# Designing a nanobody against a tetratricopeptide repeat protein

The starting design is a 124-residue nanobody with no reliably predicted position on its target, a tetratricopeptide repeat protein from Verrucomicrobiota (possibly one domain of it). Every structure and binding outcome here is computed rather than measured.

Target: MSRRHPLFPGTFVGSGPTVTAVTDFLASRLLILKCVDFKRQFRAACGYAELGMAAESIAELNAIEDEFQHRPEVLQLRLHHLMRKKQWSRALTISRRLCRAAPDASAGFLHAGFCLHQIGRTREAKELLLRGPTALLKEPIYYYNMGCYEVLLGNLKDARVHLQISFKMDSSFRDLAKRDPDLRPLHATL

Starting nanobody: QVQLVESGGGLVQPGGSLRLSCVASGFSFSFFISSSMGWFRQAPGKEREGLSLISLQFGGSTSYSDSVKGRFTISRDNAKNTVYLQMNSLKPEDTAVYYCVASRSYSGRELRYWGQGTQVTVSS

Predicted complex (target, then binder):
Amino acid sequence: MSRRHPLFPGTFVGSGPTVTAVTDFLASRLLILKCVDFKRQFRAACGYAELGMAAESIAELNAIEDEFQHRPEVLQLRLHHLMRKKQWSRALTISRRLCRAAPDASAGFLHAGFCLHQIGRTREAKELLLRGPTALLKEPIYYYNMGCYEVLLGNLKDARVHLQISFKMDSSFRDLAKRDPDLRPLHATL
Amino acid sequence: QVQLVESGGGLVQPGGSLRLSCVASGFSFSFFISSSMGWFRQAPGKEREGLSLISLQFGGSTSYSDSVKGRFTISRDNAKNTVYLQMNSLKPEDTAVYYCVASRSYSGRELRYWGQGTQVTVSS
């Protein structure tokens, strides 16, 4: 008749725990504590960012254990700071990491495409979005950004098609389009 | 997708009070998307006037137009996805349709969303 050890629930009472069973239990408890510390640190970084304290937010992110540095939420907050500073090349590097960390999510691809466009690599931005995950097809911003890229690439007919899809999905993009410098060639007909 | 629904409008006597509510749906709050909500109004024959804004991000900073500062208070309840406008010391000049507005930024692109409006009438 087996009984669980009162301090090590994955082991049996009466014969004492094996070294392997105790090691597994302690490793599991250490991982839980690391996750609690990570969540606390990340919340602090978010708080500083909300207050406009970018340097303090980045310092909290840098203090996070290396094993958590590739988490999508960490990369997204780093990307937030870089995008606000308009550091497009650095933001592109982080957004590519985000694409790898969350390959089925749209955010990394949308940001990477936008950064590529801002540094003059608009054809690459278009190609990145075209090979991105199906989650992109549910985002009105995907069609809007594709429209902007198509205008710069000289494909005005394709641009209008994409823009109309974005407007149908979320009409606020029509108002945005009327004042967007990327869409100046189309402003008379928007 | 984004929907803003106002409530709490109606008829009130001068000097009275009303509390407007705006419930947002399809509006997922994300730390990485800068978001705010607020109130505009439009009286018959006049241009739309901005009244108050509140940030939906941490801290919840607020702003007010001079015409309502000290009389109107904006607040939020994030658990209910709701923003309130407490209107005190109401005057006949406050008679208008009051609109809830929300703004979001996607990678440097700002989007703005409007509610359908709620009528506020201040008369004897």

Numbering runs sequentially along each chain, without an antibody scheme. All substitutions are in the nanobody's binding loops, CDR1 to CDR3. Each variant is built on and compared with the working design, the best so far.

1. With F58N, R109S and L111N, binding is expected to decrease. Small polar groups replace an aromatic ring in CDR2, and a positive charge and a hydrophobic side chain in CDR3. Neither design docks reliably, so contacts cannot explain the decline.

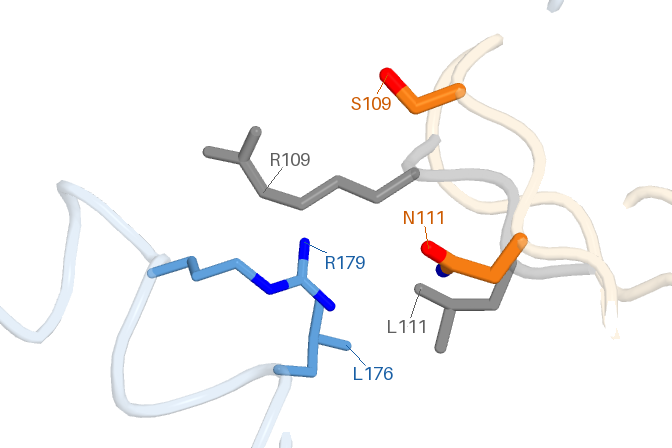
R109S and L111N are overlaid near target Leu176 and Arg179, with old side chains gray, new ones orange and target residues blue. Each close-up shows one of several predicted models, with close polar atoms joined by dashes; a bond that most other predictions lack is treated as absent in the text.

2. The predicted effect of S107G, R109F and E110T is to weaken binding. CDR3 loses two charges and gains a ring and a flexible glycine, but its placement remains uncertain.

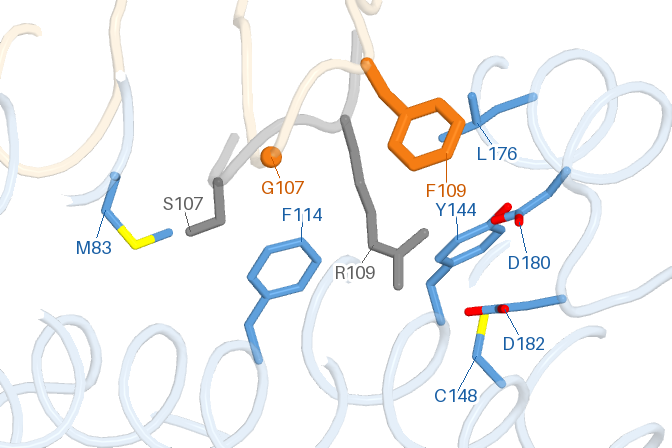
R109F and S107G are shown with target Met83, Phe114, Tyr144 and Asp180.

3. If tested, E110D, R112G and Y113W are expected to come out behind the working design. They shorten an acid, remove a positive charge and enlarge a ring in CDR3, again with no dependable interface to interpret.

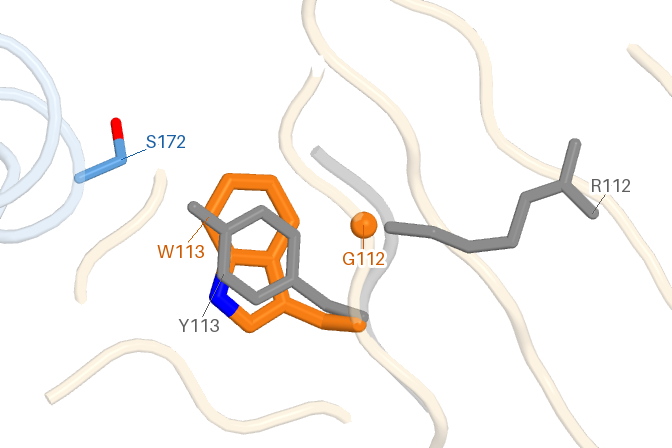
Y113W and R112G are overlaid near target Ser172.

4. The variant with F32S, R109L and E110R is predicted to reduce binding. CDR1 loses a ring, while CDR3 loses an acid and has a positive charge moved one place along. No settled contacts reveal which change matters.

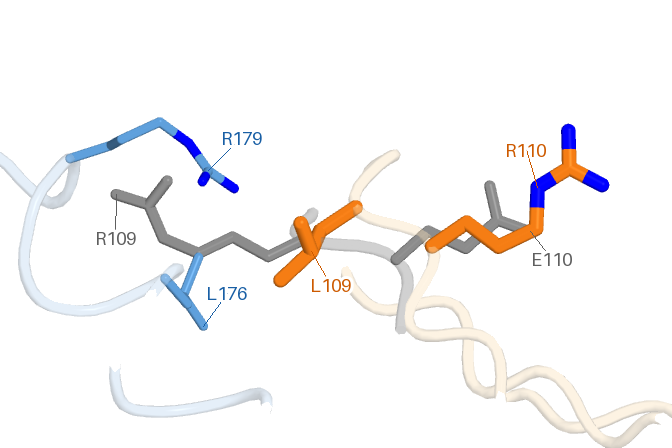
R109L and E110R are overlaid near target Leu176 and Arg179.

5. Modelled binding with F58N, R109A and Y113T resembles that of the working design. Three large side chains shrink at no apparent net cost, but without a reliable placement this says little about their roles. The starting design stays.

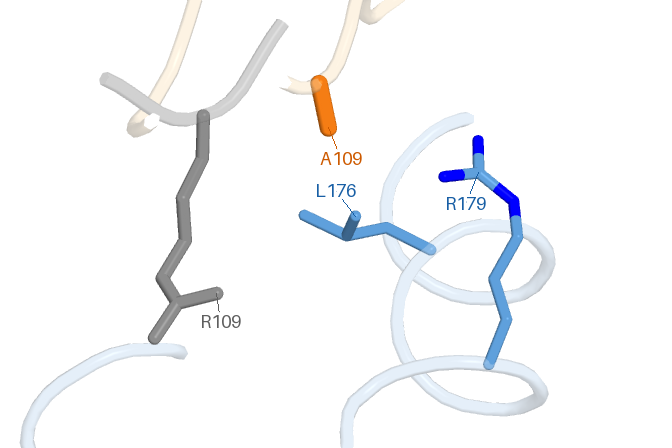
R109A is overlaid near target Leu176 and Arg179.

6. With F31G and S107G, binding is expected to increase. The nanobody now takes a defined position, with its Gly107 backbone hydrogen bonding to target His111 and Asn145, while its Gly31 makes no consistent contact. Glycine may let CDR3 approach closely, though S107G did not suffice in variant 2 and neither substitution is isolated. Both enter the working design.

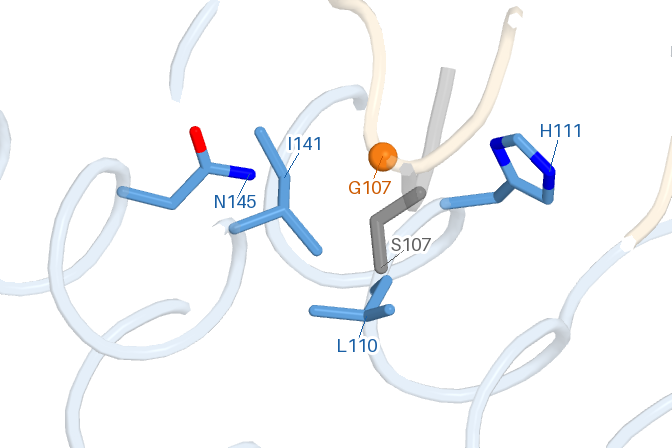
S107G is overlaid near target Leu110, His111, Ile141 and Asn145.

7. The predicted effect of Y106D, R109S and L111R is to weaken binding greatly. In the working design, nanobody Tyr106 rests against target Leu110 and Ile141, and nanobody Leu111 against target Phe173 and Leu176. Nanobody Arg109 lies along target Phe114, Ile141 and Tyr144, hydrogen bonds to Asn145 and forms salt bridges with Asp180 and Asp182. The variant loses its defined position, plausibly because serine cannot replace those bridges and the new charges suit hydrophobic surfaces poorly.

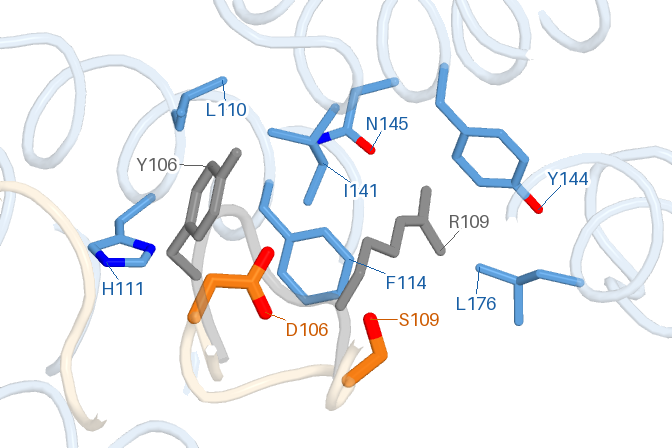
R109S and Y106D are shown with target Leu110, Phe114, Ile141 and Tyr144.

8. If tested, S34P and G59A are expected to come out level with the working design. Proline in CDR1 grazes target His80, as serine did. Alanine in CDR2 gives up a backbone hydrogen bond to target Arg43 and brushes Cys46 and Glu50, while nanobody Leu111 loses its packing on target Leu176. These losses seem tolerable, but neither substitution is kept.

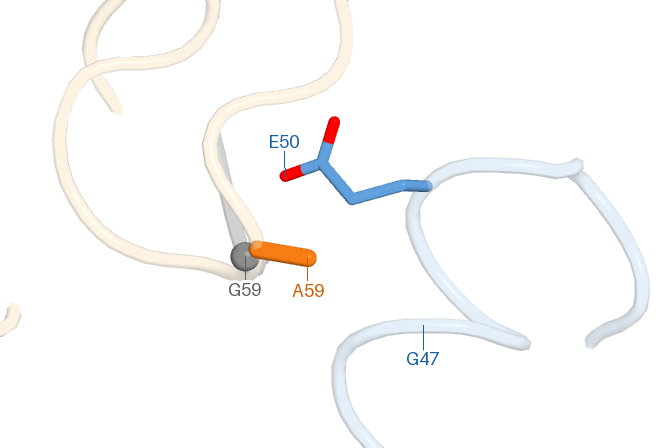
G59A is overlaid near target Gly47 and Glu50.

9. The variant with G107M and R109K is predicted to reduce binding. Methionine trades glycine's backbone hydrogen bonds for packing against target Met83, His111 and Phe114. Lysine meets target Leu176 and keeps the Asp180 bridge, but loses arginine's other partners. The nanobody shifts, moving its Phe58 from target Phe42 to Leu77. Charge alone may not replace arginine's broad guanidinium group, which can engage several partners at once.

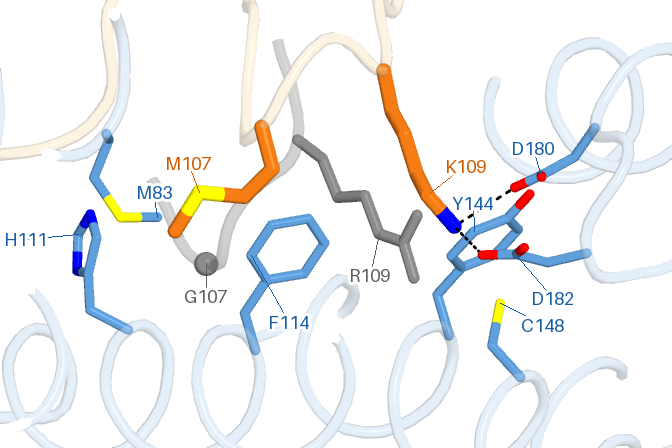
R109K and G107M are shown with target Met83, Phe114, Asp180 and Asp182.

10. Modelled binding with S55N, G107T and R109H trails that of the working design, and placement becomes uncertain. Nanobody Ser55, in CDR2, had rested against target Glu50. In CDR3, branched threonine may hinder the backbone's approach, while short, mostly neutral histidine seems a poor partner for the target's aspartates.

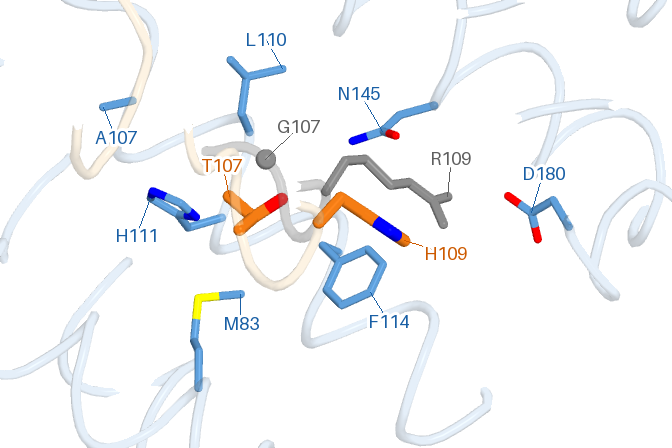
R109H and G107T are overlaid near target His111, Phe114, Asn145 and Asp180.

11. With G107V, R109L and L111D, binding is expected to decrease. Valine meets target Trp88 and Phe114, leucine meets Leu176, and aspartate bridges to Arg179. The nanobody shifts, gaining CDR1 contacts with target His80, Met83 and Phe173, but its Tyr106 leaves target Leu110 and its Tyr113 leaves target Asp170. The gains apparently cannot repay these losses and those of glycine's hydrogen bonds and arginine's bridges.

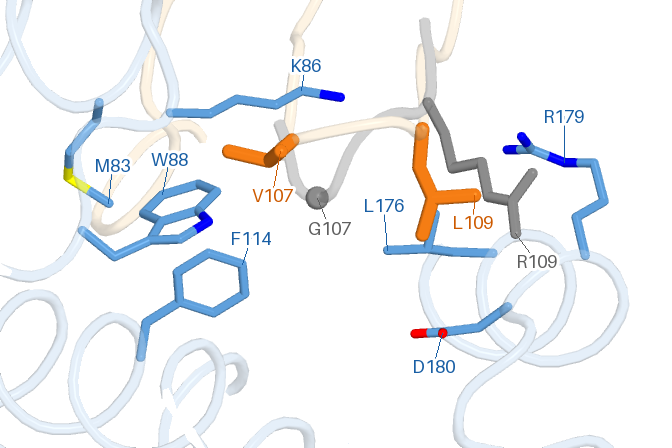
R109L and G107V are overlaid near target Trp88, Phe114 and Leu176.

12. The predicted effect of F58V and G108V is to weaken binding, leaving no reliable placement. Nanobody Phe58 had packed against target Phe42 and Cys46, while nanobody Gly108 skimmed target Met83, His111 and Phe114. Valine may be too short to replace the ring, or awkward in place of glycine.

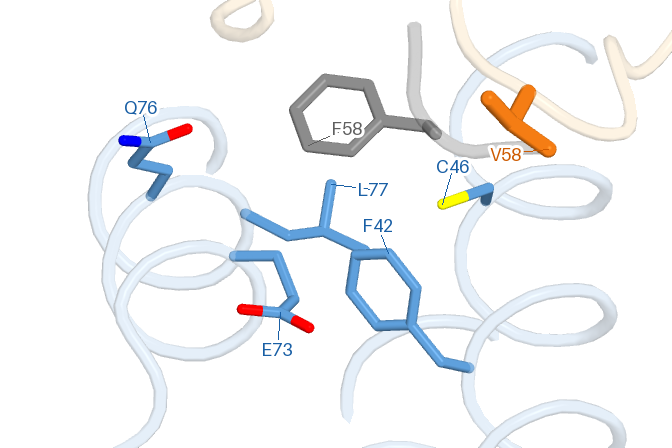
F58V is overlaid near target Phe42, Cys46, Gln76 and Leu77.

13. If tested, G108F, R109V and L111F are expected to come out behind the working design. This more hydrophobic CDR3 no longer docks convincingly. Valine cannot bridge to target Asp180 and Asp182, and two added rings apparently do not compensate.

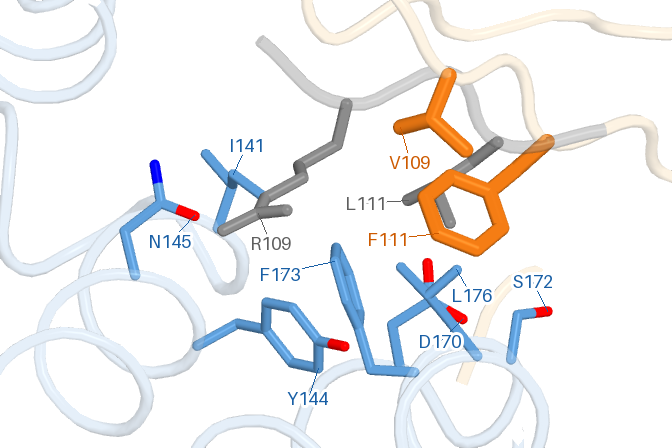
R109V and L111F are shown with target Tyr144, Phe173 and Leu176.

14. The variant with I33L, G108R and R109S is predicted to reduce binding, and its position is unresolved. Nanobody Ile33 had only brushed target Gln76. Arginine effectively moves one place earlier, so the target's aspartates may need the charge precisely positioned.

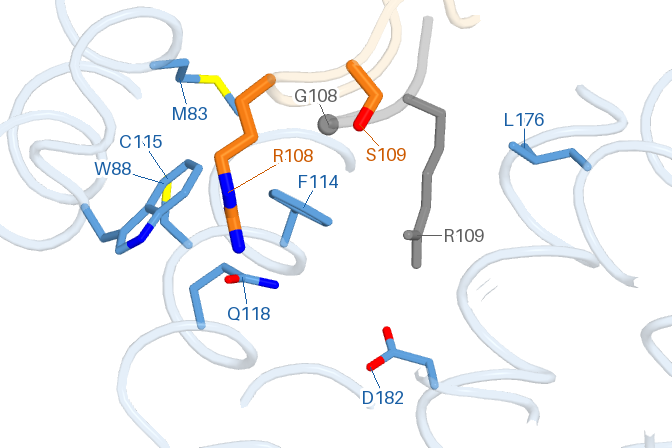
R109S and G108R are overlaid near target Met83, Trp88, Phe114 and Asp182.

15. Modelled binding with F58Q and G108L trails that of the working design. As in variant 12, docking becomes uncertain when the CDR2 ring is removed and nanobody position 108 gains hydrophobic bulk. Either change could be responsible.

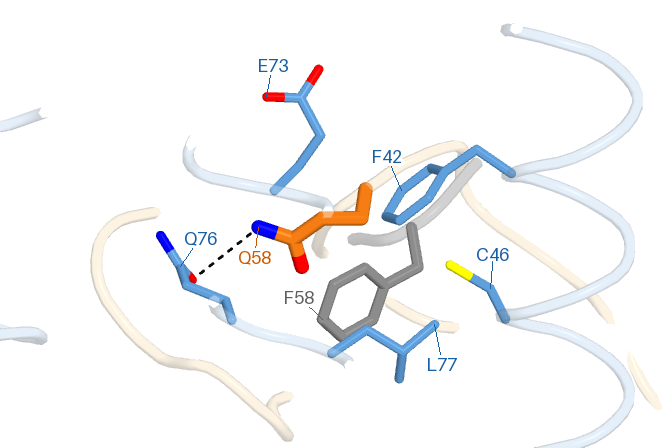
F58Q is shown with target Phe42, Cys46, Gln76 and Leu77.

16. With F58V, Y106R and G108D, binding is expected to decrease sharply, and no dependable placement remains. Two packing rings disappear together, and arginine brings charge to where tyrosine met target Leu110 and Ile141. Both large declines involve a charge at nanobody position 106, suggesting that this surface prefers an uncharged partner.

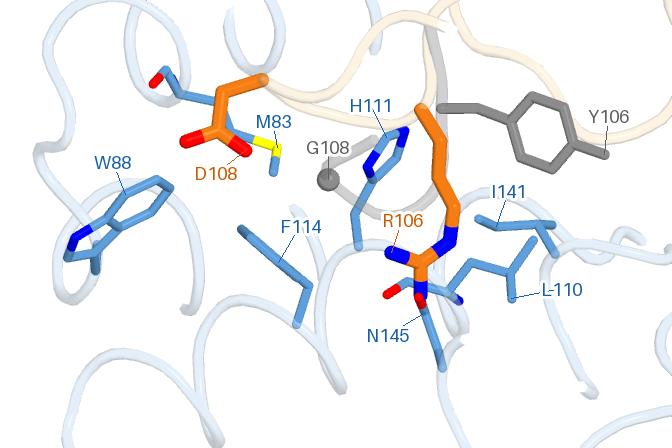
Y106R and G108D are overlaid near target Leu110, His111, Phe114 and Ile141.

17. The predicted effect of F32A, S105T and G108D is to strengthen binding. Alanine grazes target His111, where phenylalanine had no consistent contact; threonine, like serine, has none; and aspartate brushes target Lys86 and Phe114. The nanobody shifts, so its Ser30 hydrogen bonds to target Glu139, and its Ile33 packs against target Met83 and makes a backbone hydrogen bond to His80. This CDR1 engagement may outweigh the contacts lost by nanobody Phe58, Tyr106 and Gly107 with target Phe42, Leu110 and Asn145, respectively. All three substitutions are carried forward.

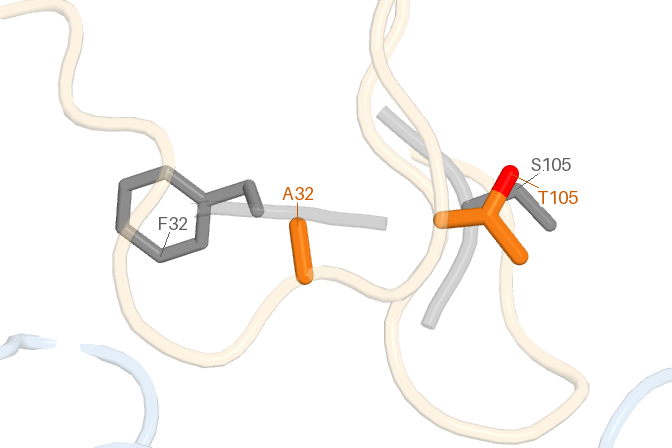
F32A and S105T are overlaid, with no target residue close enough to draw.

18. If tested, S34D, S36V and R104V are expected to come out ahead of the working design. Where serine only grazed target His80, aspartate packs against it and forms a salt bridge with target Arg84. Nanobody positions 36 and 104 have no consistent contact before or after. Nanobody Gln1 gains a hydrogen bond to target Ser171, and nanobody Phe58 reaches target Gln76. The new charge pair is a plausible contributor, though the valines could act indirectly. All three are kept.

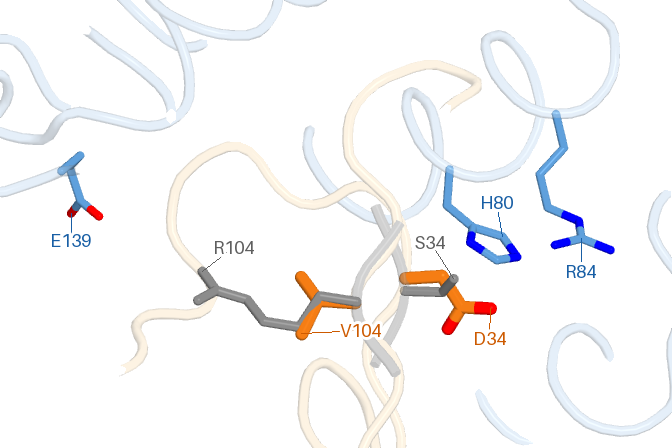
S34D and R104V are shown with target His80, Arg84 and Glu139.

Variant 18 is the best overall, combining F31G, F32A, S34D, S36V, R104V, S105T, S107G and G108D. Its predicted binding is far better than the starting design's, and its interface is modelled with moderate confidence.

Final nanobody: QVQLVESGGGLVQPGGSLRLSCVASGFSFSGAIDSVMGWFRQAPGKEREGLSLISLQFGGSTSYSDSVKGRFTISRDNAKNTVYLQMNSLKPEDTAVYYCVASVTYGDRELRYWGQGTQVTVSS

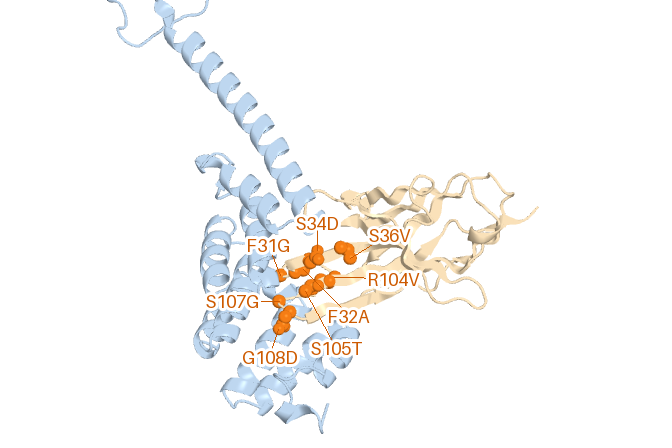
The final complex shows the target in pale blue and the nanobody in pale orange, with substituted side chains as orange spheres.

The predictions favor a CDR3 that combines hydrophobic packing with well-placed charge. Nanobody Arg109 bridges to target Asp180 and Asp182 while lying against Tyr144 and Leu176. Aromatic Tyr106 and hydrophobic Leu111 of the nanobody together cover target Ile141, Phe173 and Leu176, and its Tyr113 hydrogen bonds to target Asp170. Glycine appears to suit nanobody position 107, while 108 accepts aspartate beside target Phe114.

Elsewhere, they favor a ring at nanobody position 58 against target Cys46, Gln76, Leu77 and His80, a hydrophobic side chain at 33 against target Met83 and His111, and an acid at 34 facing target Arg84. Nanobody Ser28 and Ser30 hydrogen bond to target Glu139, nanobody Ser55 to target Glu50, and framework Gln1 to target Met169 and Ser171.

Because substitutions always came in groups, each preference is an inference. On that basis, the predictions argue against replacing the nanobody's Arg109, removing its Phe58 ring, charging positions 106 or 111, enlarging 107, or adding hydrophobic bulk at 108.